Designing a minibinder against a bacterial cyclic nucleotide-binding domain

The target is a cyclic nucleotide-binding domain-containing protein from Poribacteria bacterium: MADVTREDLRRFCQGMPVGIFDGLEDEQLDAIAAITQRETFDDQQVIIEDGSDGDTMYLLLSGKVRVTKKLFFRSGRTIAQGEREIIELPAEWNPYFGELALFDAASIRTATVAGSEAGEYGVINNADFYALAEGDHDIGYVVLKNVLMKAVGTIRSGNQNVINLTTALSFSLTSR

The starting binder has 78 residues: HDPVLDEFRDVADYALSVAAAFLNGAPQSEVLEMLDEFEARLEDLVEKFDADPDSEVTDDQINLLVQIYNAIAGPYPV

Structure prediction before any mutation:
């Protein structure tokens, strides 16, 4: 298995709303690469399981993954619980996931991530990241700031969705 | 008298209380506990809804409760 290189990581200097490594210098990307392990995954392979704990985050280098969660859905006039796709993440988007492990090594995974097209990912564990960040505070600041910007967007979108749905529910309760 | 409609209103009021706790930043453990109760109430309601095709409660109303549950349960990050 080839080591992760600076060039593998350079793609992650871009992304939506911002790349996780946006603002890092080449030498700092080398330092990240030194703590990143390349692994392969197959189609349908579970990478993160909903409800498990974990201290690693992932950078999708090639292939595609699907994020799912056990949610309710209608089956005729009844409801059932099952895996529902939240989003599909192709490597072309330079996605990363499991990154909340950078803030809390004891965090519980809240969704399942599985391969939907075979490929490779980079793996970074919490302890290695913080050891690196203690030696270079600029790396720590930049990465955590970029991760936080993504997290803020997710929180805002989630809250707005709940507000929209509950507003609709309130109207349903008051209409005749 | 429509007992499914009465229960829909009760479950909807509970759904709104779960949403309020969530939006006001209640601890995750409290929201998850409320979600367990919401799930139980929603399952009971849907069972009664399925059994009573004459109720004024609509598929859209049931779907809205399901969507609210999923929206609160779904945004917790990986």
């Amino acid at each position: 298995m080839a080591d992760v290189t600076r060039e593998d990581l350079r793609r992650f200097c871009q992304g939506m709303p911002v790349g996780i490594f946006d603002g890092l210098e080449d030498e700092q990307l080398d330092a990240i690469a030194a703590i990143t392990q390349r692994e392969t995954f197959d189609d349908q392979q579970v990478i993160i399981e909903d409800g498990s704990d974990g201290d690693t985050m992932y950078l999708l280098l090639s292939g595609k993954v699907r994020v799912t969660k056990k949610l309710f859905f209608r089956s005729g006039r009844t409801i059932a619980q099952g895996e529902r796709e939240i989003i599909e993440l192709p490597a072309e988007w330079n996605p990363y996931f499991g990154e909340l492990a950078l803030f809390d090594a004891a965090s519980i995974r809240t969704a399942t991530v599985a391969g939907s097209e075979a490929g490779e990912y980079g793996v970074i564990n919490n302890a290695d990241f913080y050891a690196l960040a203690e030696g270079d505070h600029d790396i720590g600041y930049v990465v955590l700031k970029n991760v936080l910007m993504k997290a803020v967007g997710t929180i805002r979108s989630g809250n707005q969705n709940v507000i929209n749905l509950t507003t609709a529910l309130s109207f349903s309760l008051t209409s005749r | 008298h429509d007992p499914v409609l009465d229960e829909f209103r009760d479950v909807a009021d509970y759904a709104l209380s779960v949403a309020a706790a969530f939006l006001n930043g209640a601890p995750q453990s409290e929201v998850l506990e409320m979600l367990d109760e919401f799930e139980a109430r929603l399952e009971d309601l849907v069972e009664k809804f399925d059994a009573d095709p004459d109720s004024e409660v609509t598929d859209d109303q049931i779907n809205l409760l399901v969507q609210i549950y999923n929206a609160i349960a779904g945004p917790y990050p990986v």

The site has two parts. A target helix presents Val162, Leu165, Leu169 and Leu173 to the binder's first and third helices. A target strand region presents Phe72, Arg74, Arg77 and Ile79 to the second and third. Nothing here is measured; every structure and outcome is a computed prediction. Each design mutates the best design so far and is compared with it. Mutations are always in the binder.

We begin with Arg9Tyr and Gly74Ile. Arg9 rests on target Leu173, and Gly74 grazes target Lys69 and Leu71. With both installed, the binder is predicted to be superior, and both are kept. Tyr9 reaches target Leu173 and Arg176, Ile74 meets target Leu71 and Ile86, and binder Asp13 gains a salt bridge to Arg176. Added nonpolar contact at either position could explain the gain.

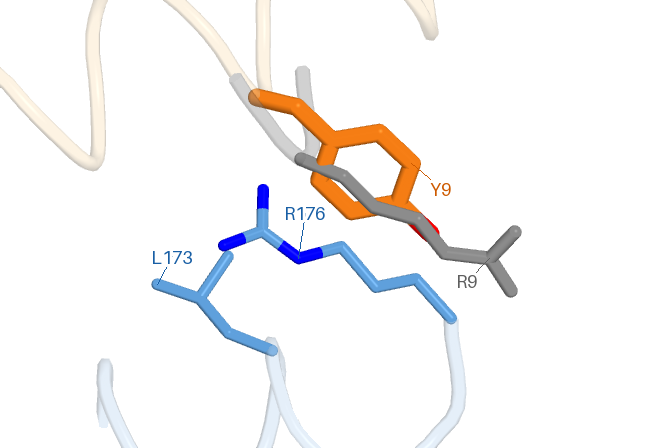
Arg9Tyr beside target Leu173 and Arg176, with the old side chain gray, the new one orange and target residues blue. Throughout, dashed lines are the polar contacts of just the one model drawn; the discussion ignores those that don't recur across predictions.

Next come Glu39Thr and Val66Tyr. Glu39 touches target Phe72, pairs with Lys70 and hydrogen bonds to Gln81, while Val66 touches target Phe72 and Ile79. Predicted affinity is diminished. Thr39 retains only the Phe72 contact, and Tyr66 extends to target Arg74. Lost polar bonds or crowding by the ring may be responsible.

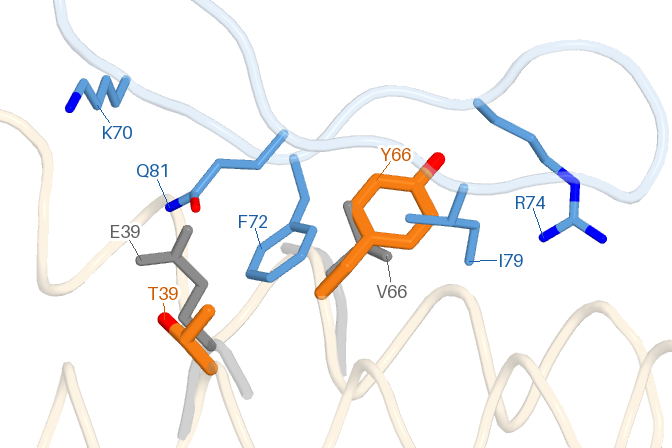
Val66Tyr and Glu39Thr with target Lys70, Phe72, Arg74, Ile79 and Gln81.

Consider Gln28Arg and Gln67Glu. Gln28 hydrogen bonds to the backbone of target Ile108, and Gln67 lies against target Leu165. This variant is modelled as a stronger binder, and both mutations carry forward. Arg28 has no lasting target contact, while Glu67 stays on Leu165. These contacts do not explain the gain, though binder Phe8, Leu42 and Val46 pick up contacts elsewhere.

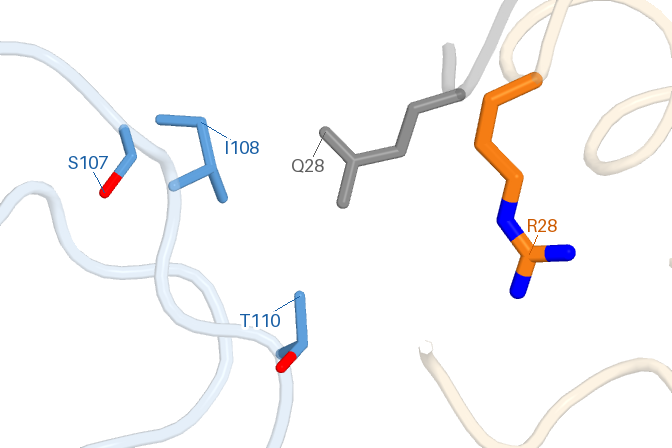
Gln28Arg near target Ser107, Ile108 and Thr110.

Asp59Lys and Ile62Leu change two partners of target Arg74: Asp59 holds it by a salt bridge and a backbone hydrogen bond, and Ile62 leans against it. The prediction is much poorer binding. Neither new residue stays in touch with the target. Lysine probably suffers beside a positive arginine, although the leucine may share the blame.

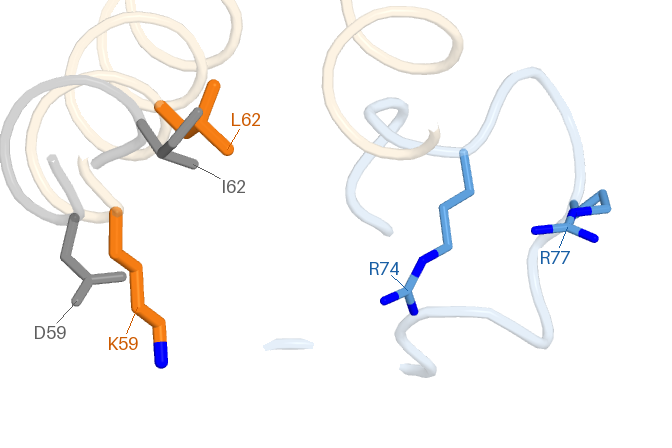
Asp59Lys and Ile62Leu near target Arg74 and Arg77.

Now take Tyr9Arg, Leu16Phe and Pro75Tyr. Tyr9 covers target Leu173 and Arg176, Leu16 covers target Thr166 and Leu169, and Pro75 has no stable partner. There is reason to expect much weaker binding. Arg9 only brushes Leu173, and binder Asp13 loses its salt bridge. Phe16 spreads to target Ser170 and Leu173, and Tyr75 finds target Ile155. Losing the ring at position 9 plausibly outweighs these additions.

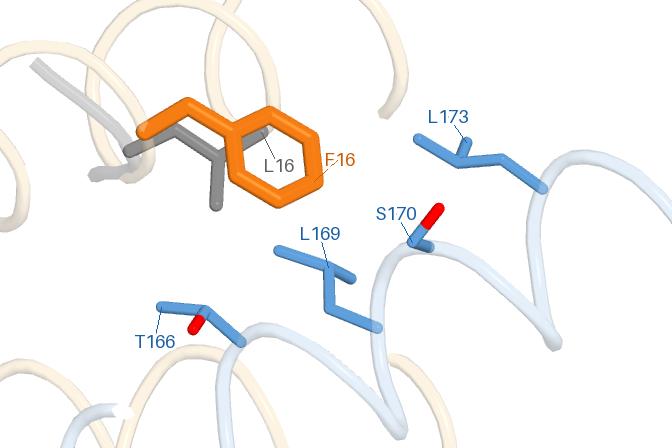
Leu16Phe with target Thr166, Leu169, Ser170 and Leu173.

Tyr69Gln and Asn70His follow. Tyr69 lies against target Phe72, while Asn70 touches target Leu71 and hydrogen bonds to the Phe72 backbone. The variant is computed to bind less tightly. Both replacements keep the same partners, so the contacts leave the loss unexplained.

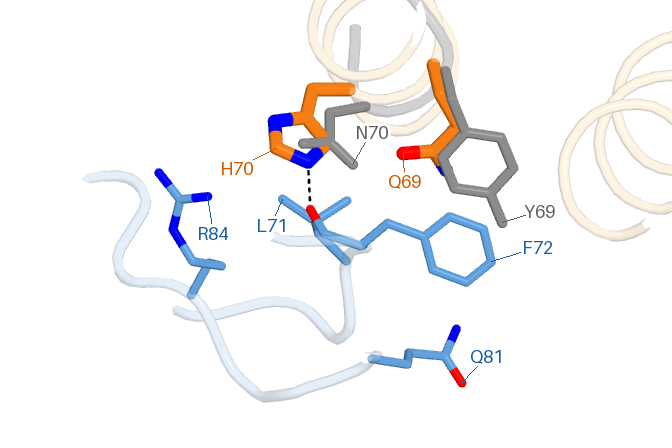
Asn70His and Tyr69Gln with target Leu71, Phe72, Gln81 and Arg84.

Tyr9Phe and Leu65Ala trim the residue on target Leu173 and Arg176 and one on target Leu169. The resulting binder is predicted to be inferior. Phe9 keeps both partners, but Ala65 falls short of the target, and binder Asp13 loses its salt bridge. Either the missing hydroxyl or the lost cover over Leu169 could matter.

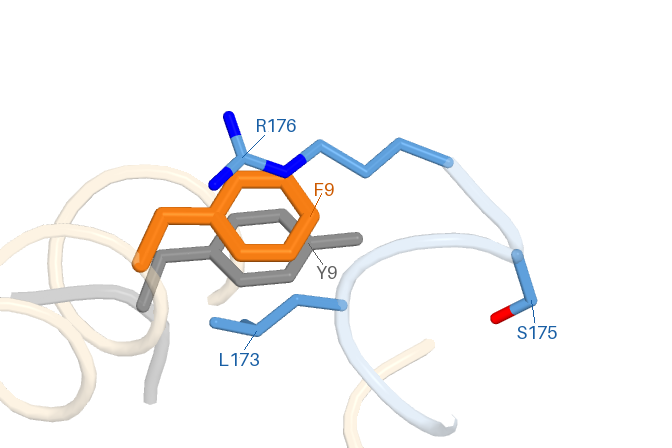
Tyr9Phe beside target Leu173, Ser175 and Arg176.

We turn to Phe49Tyr and Ile74Gly. Phe49 meets target Arg77, including through a backbone hydrogen bond, and Ile74 touches target Leu71 and Ile86. Modelled affinity falls. Tyr49 preserves the Arg77 contacts, whereas Gly74 merely skims target Lys69. The likelier cause is glycine, which uncovers a nonpolar patch and generally destabilizes helices.

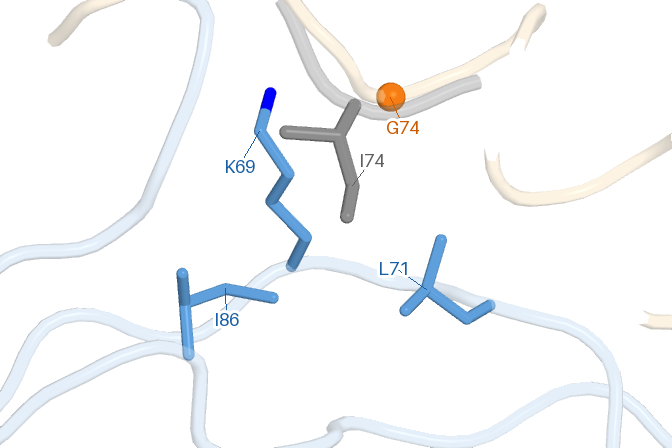
Ile74Gly near target Lys69, Leu71 and Ile86.

Leu16Thr and Val66Phe replace the leucine on target Thr166 and Leu169 and the valine on target Phe72. This variant is predicted to be a far weaker binder. Thr16 hardly reaches Leu169, while Phe66 extends to target Phe73, Arg74 and Ile79. Threonine is probably too short, and, as with Tyr66, a ring may crowd the strands.

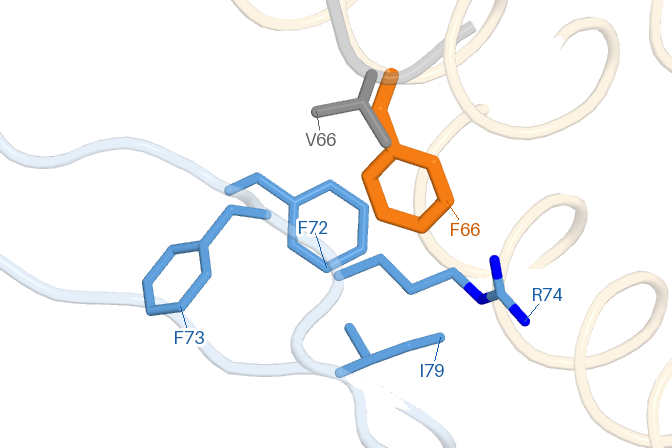
Val66Phe with target Phe72, Phe73, Arg74 and Ile79.

In Asp50Trp and Asp59Gln, the old residues contact target Arg77 and Arg74, respectively. The computed result is poorer binding. Trp50 touches Arg77 and target Thr78, but Gln59 loses both bonds to Arg74. Removing negative charge beside these arginines is a likely cost.

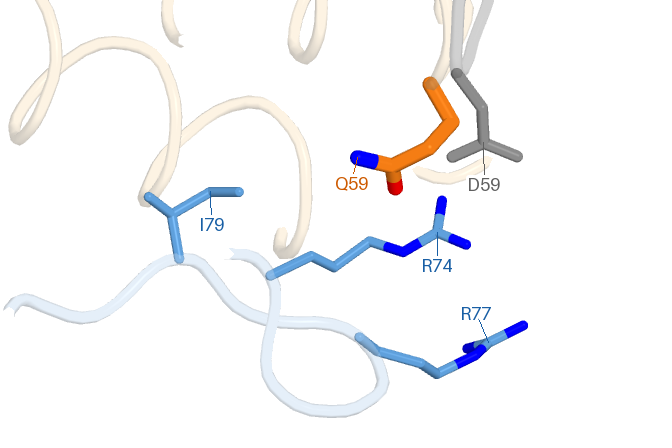
Asp59Gln near target Arg74, Arg77 and Ile79.

Phe8Asn and Ile62Glu put polar groups where Phe8 touches target Leu169 and Leu173 and Ile62 touches target Arg74. We expect weaker binding. Asn8 leaves the interface, while Glu62 forms a salt bridge with Arg74. The new charge pair apparently cannot repay the lost nonpolar contact.

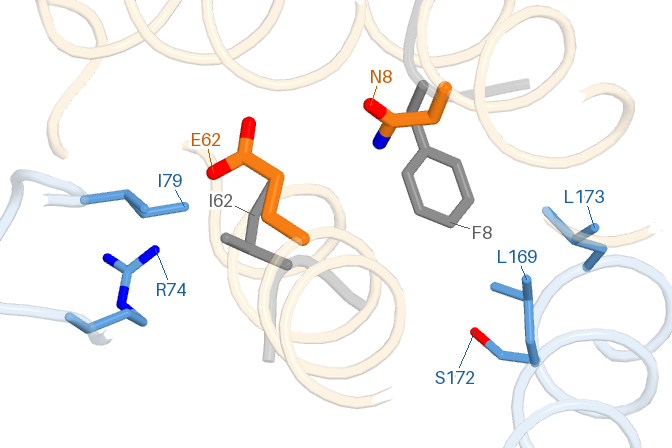
Ile62Glu and Phe8Asn with target Arg74, Ile79, Leu169 and Leu173.

The next design combines Glu43Val and Asp50Gln. Glu43 rests against target Phe72, and Asp50 against target Arg77. It is modelled to bind less tightly. Val43 stays on Phe72, while Gln50 shifts to target Thr78. As with Trp50, losing an acid near Arg77 may hurt, though neither design isolates that change.

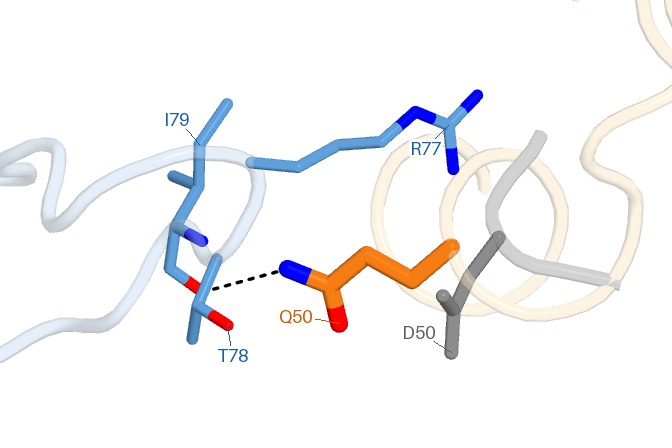
Asp50Gln near target Arg77, Thr78 and Ile79.

Consider Ala15Arg and Leu16Arg. Ala15 only grazes target Leu169, while Leu16 covers it and target Thr166. With both arginines installed, the binder is expected to prove inferior. Arg15 touches Leu169 and hydrogen bonds to target Thr166 and Ser170, but Arg16 just brushes target Leu173. The new bonds seem a poor trade for leucine's fit.

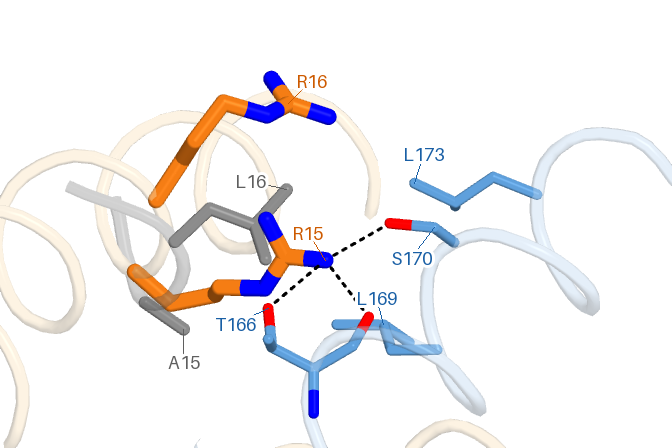
Ala15Arg and Leu16Arg with target Thr166, Leu169, Ser170 and Leu173.

Asp13Thr, Asp59Glu and Leu65Phe alter the salt bridges to target Arg176 and Arg74 and a contact with target Leu169. Predicted affinity is greatly diminished. Thr13 loses the target, Glu59 pairs with target Arg77 instead of Arg74, and Phe65 remains on Leu169. Disrupting both original bridges is the likely cause, suggesting that length matters alongside charge at position 59.

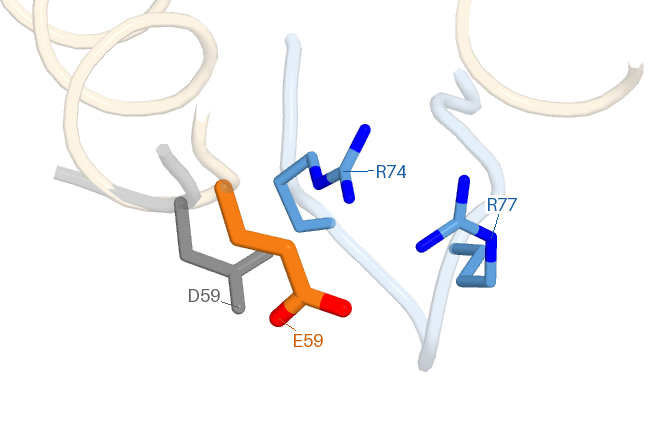
Asp59Glu with target Arg74 and Arg77.

Now come Leu16Phe, Leu42Lys and Glu67Asp. Leu16 touches target Thr166 and Leu169, Leu42 touches target Ile79, and Glu67 touches target Leu165. The variant is computed to be a weaker binder. Phe16 again broadens its reach and Asp67 keeps its partner, but Lys42 loses Ile79. Lysine probably suits that nonpolar spot poorly, and Phe16 may fit less well than leucine.

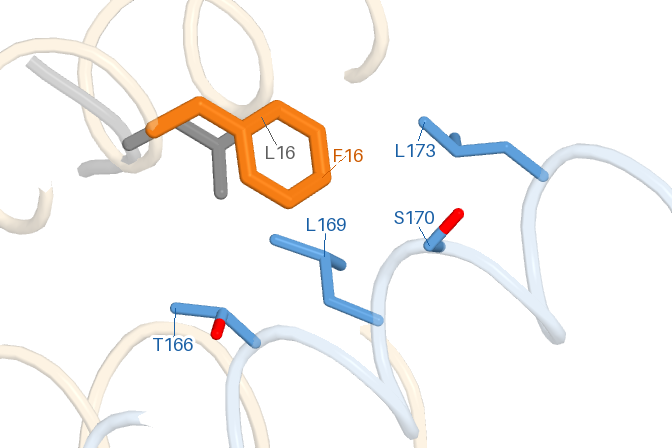
Leu16Phe beside target Thr166, Leu169, Ser170 and Leu173.

Take Phe8Trp, Asp52Ser and Leu65Ser. Phe8 touches target Leu169 and Leu173, Asp52 makes a backbone hydrogen bond with target Arg77, and Leu65 touches Leu169. The forecast is poorer binding. Trp8 keeps both partners, but neither serine holds the target. Like Ala65, Ser65 is probably too small, and the lost Arg77 bond may add to the cost.

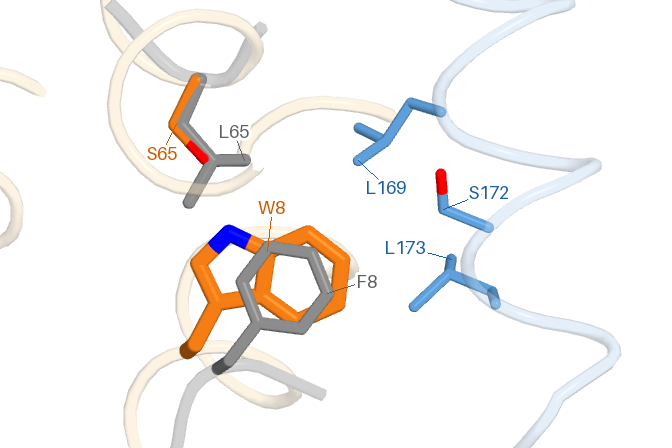
Phe8Trp and Leu65Ser with target Leu169, Ser172 and Leu173.

Glu39Gln, Asn63Asp and Pro75Tyr come next. Glu39 touches target Phe72, Asn63 hydrogen bonds to target Arg74, and Pro75 has no stable partner. There is reason to expect stronger binding, and all three are kept. Gln39 stays on Phe72, Asp63 forms a salt bridge with Arg74, and Tyr75 touches target Gly158 and hydrogen bonds to the backbone of target Thr154. Both the charge pair and the added reach could help. Tyr75 also appeared in a design predicted to be much weaker, so it guarantees nothing by itself.

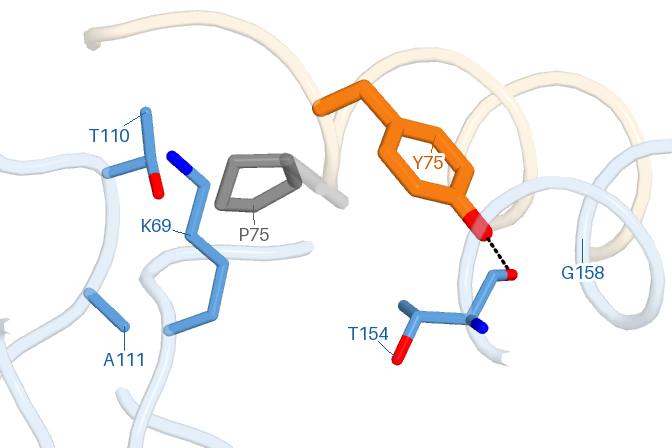
Pro75Tyr with target Lys69, Thr110, Thr154 and Gly158.

Tyr9Gln and Ile62Asp replace the ring on target Leu173 and Arg176 and the isoleucine on target Arg74. The variant is predicted to bind less tightly. Gln9 only skims its partners, Asp62 only skims target Ile79, and binder Asp13 loses its salt bridge. Both positions seem to need their original shape and nonpolar surface.

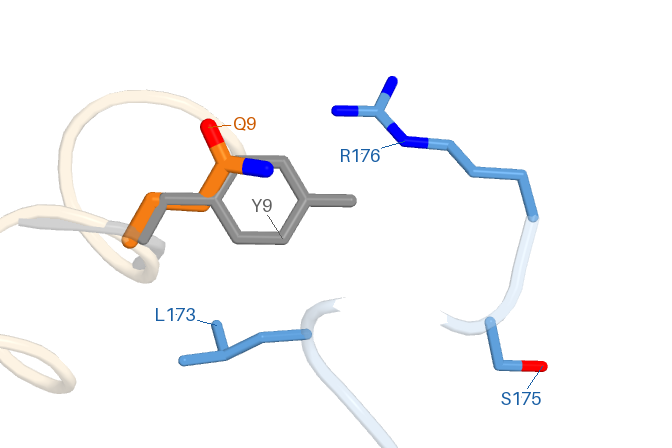
Tyr9Gln near target Leu173, Ser175 and Arg176.

The best design overall carries Arg9Tyr, Gln28Arg, Glu39Gln, Asn63Asp, Gln67Glu, Gly74Ile and Pro75Tyr. It is predicted to bind far better than the start, with a confidently modelled interface.

Its sequence is: HDPVLDEFYDVADYALSVAAAFLNGAPRSEVLEMLDEFQARLEDLVEKFDADPDSEVTDDQIDLLVEIYNAIAIYYPV

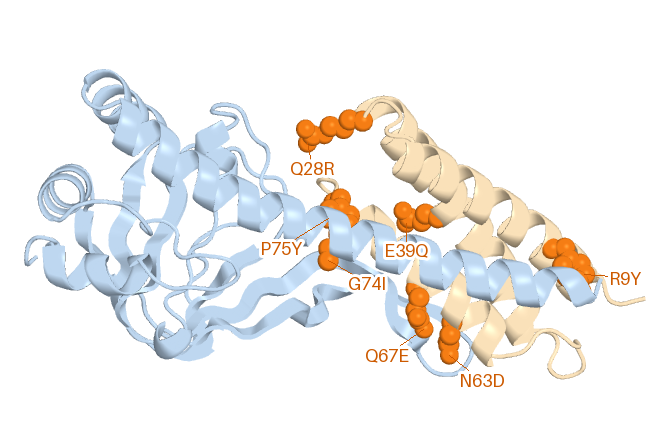
The final complex, with the target pale blue, the binder pale orange and side chains that differ from the start as orange spheres.

What does this target want? Because the mutations come in groups, each preference is an inference. Along the target helix, the predictions favor nonpolar cover from binder Leu16, Leu65 and Ile68, with Tyr9 and Asp13 meeting target Arg176 at one end and Tyr75 near target Thr154 at the other. Along the strands, they favor binder Asp59, Asp63 and Ile62 around target Arg74, Asp50 near target Arg77, a compact Val66 on target Phe72, Leu42 on target Ile79, and Ile74 on target Ile86.

The predictions argue against making the binder's nonpolar contact residues small or polar, placing a ring at position 66, or changing the charge or length of Asp59. They favor side chains that fit over those that simply touch more of the target.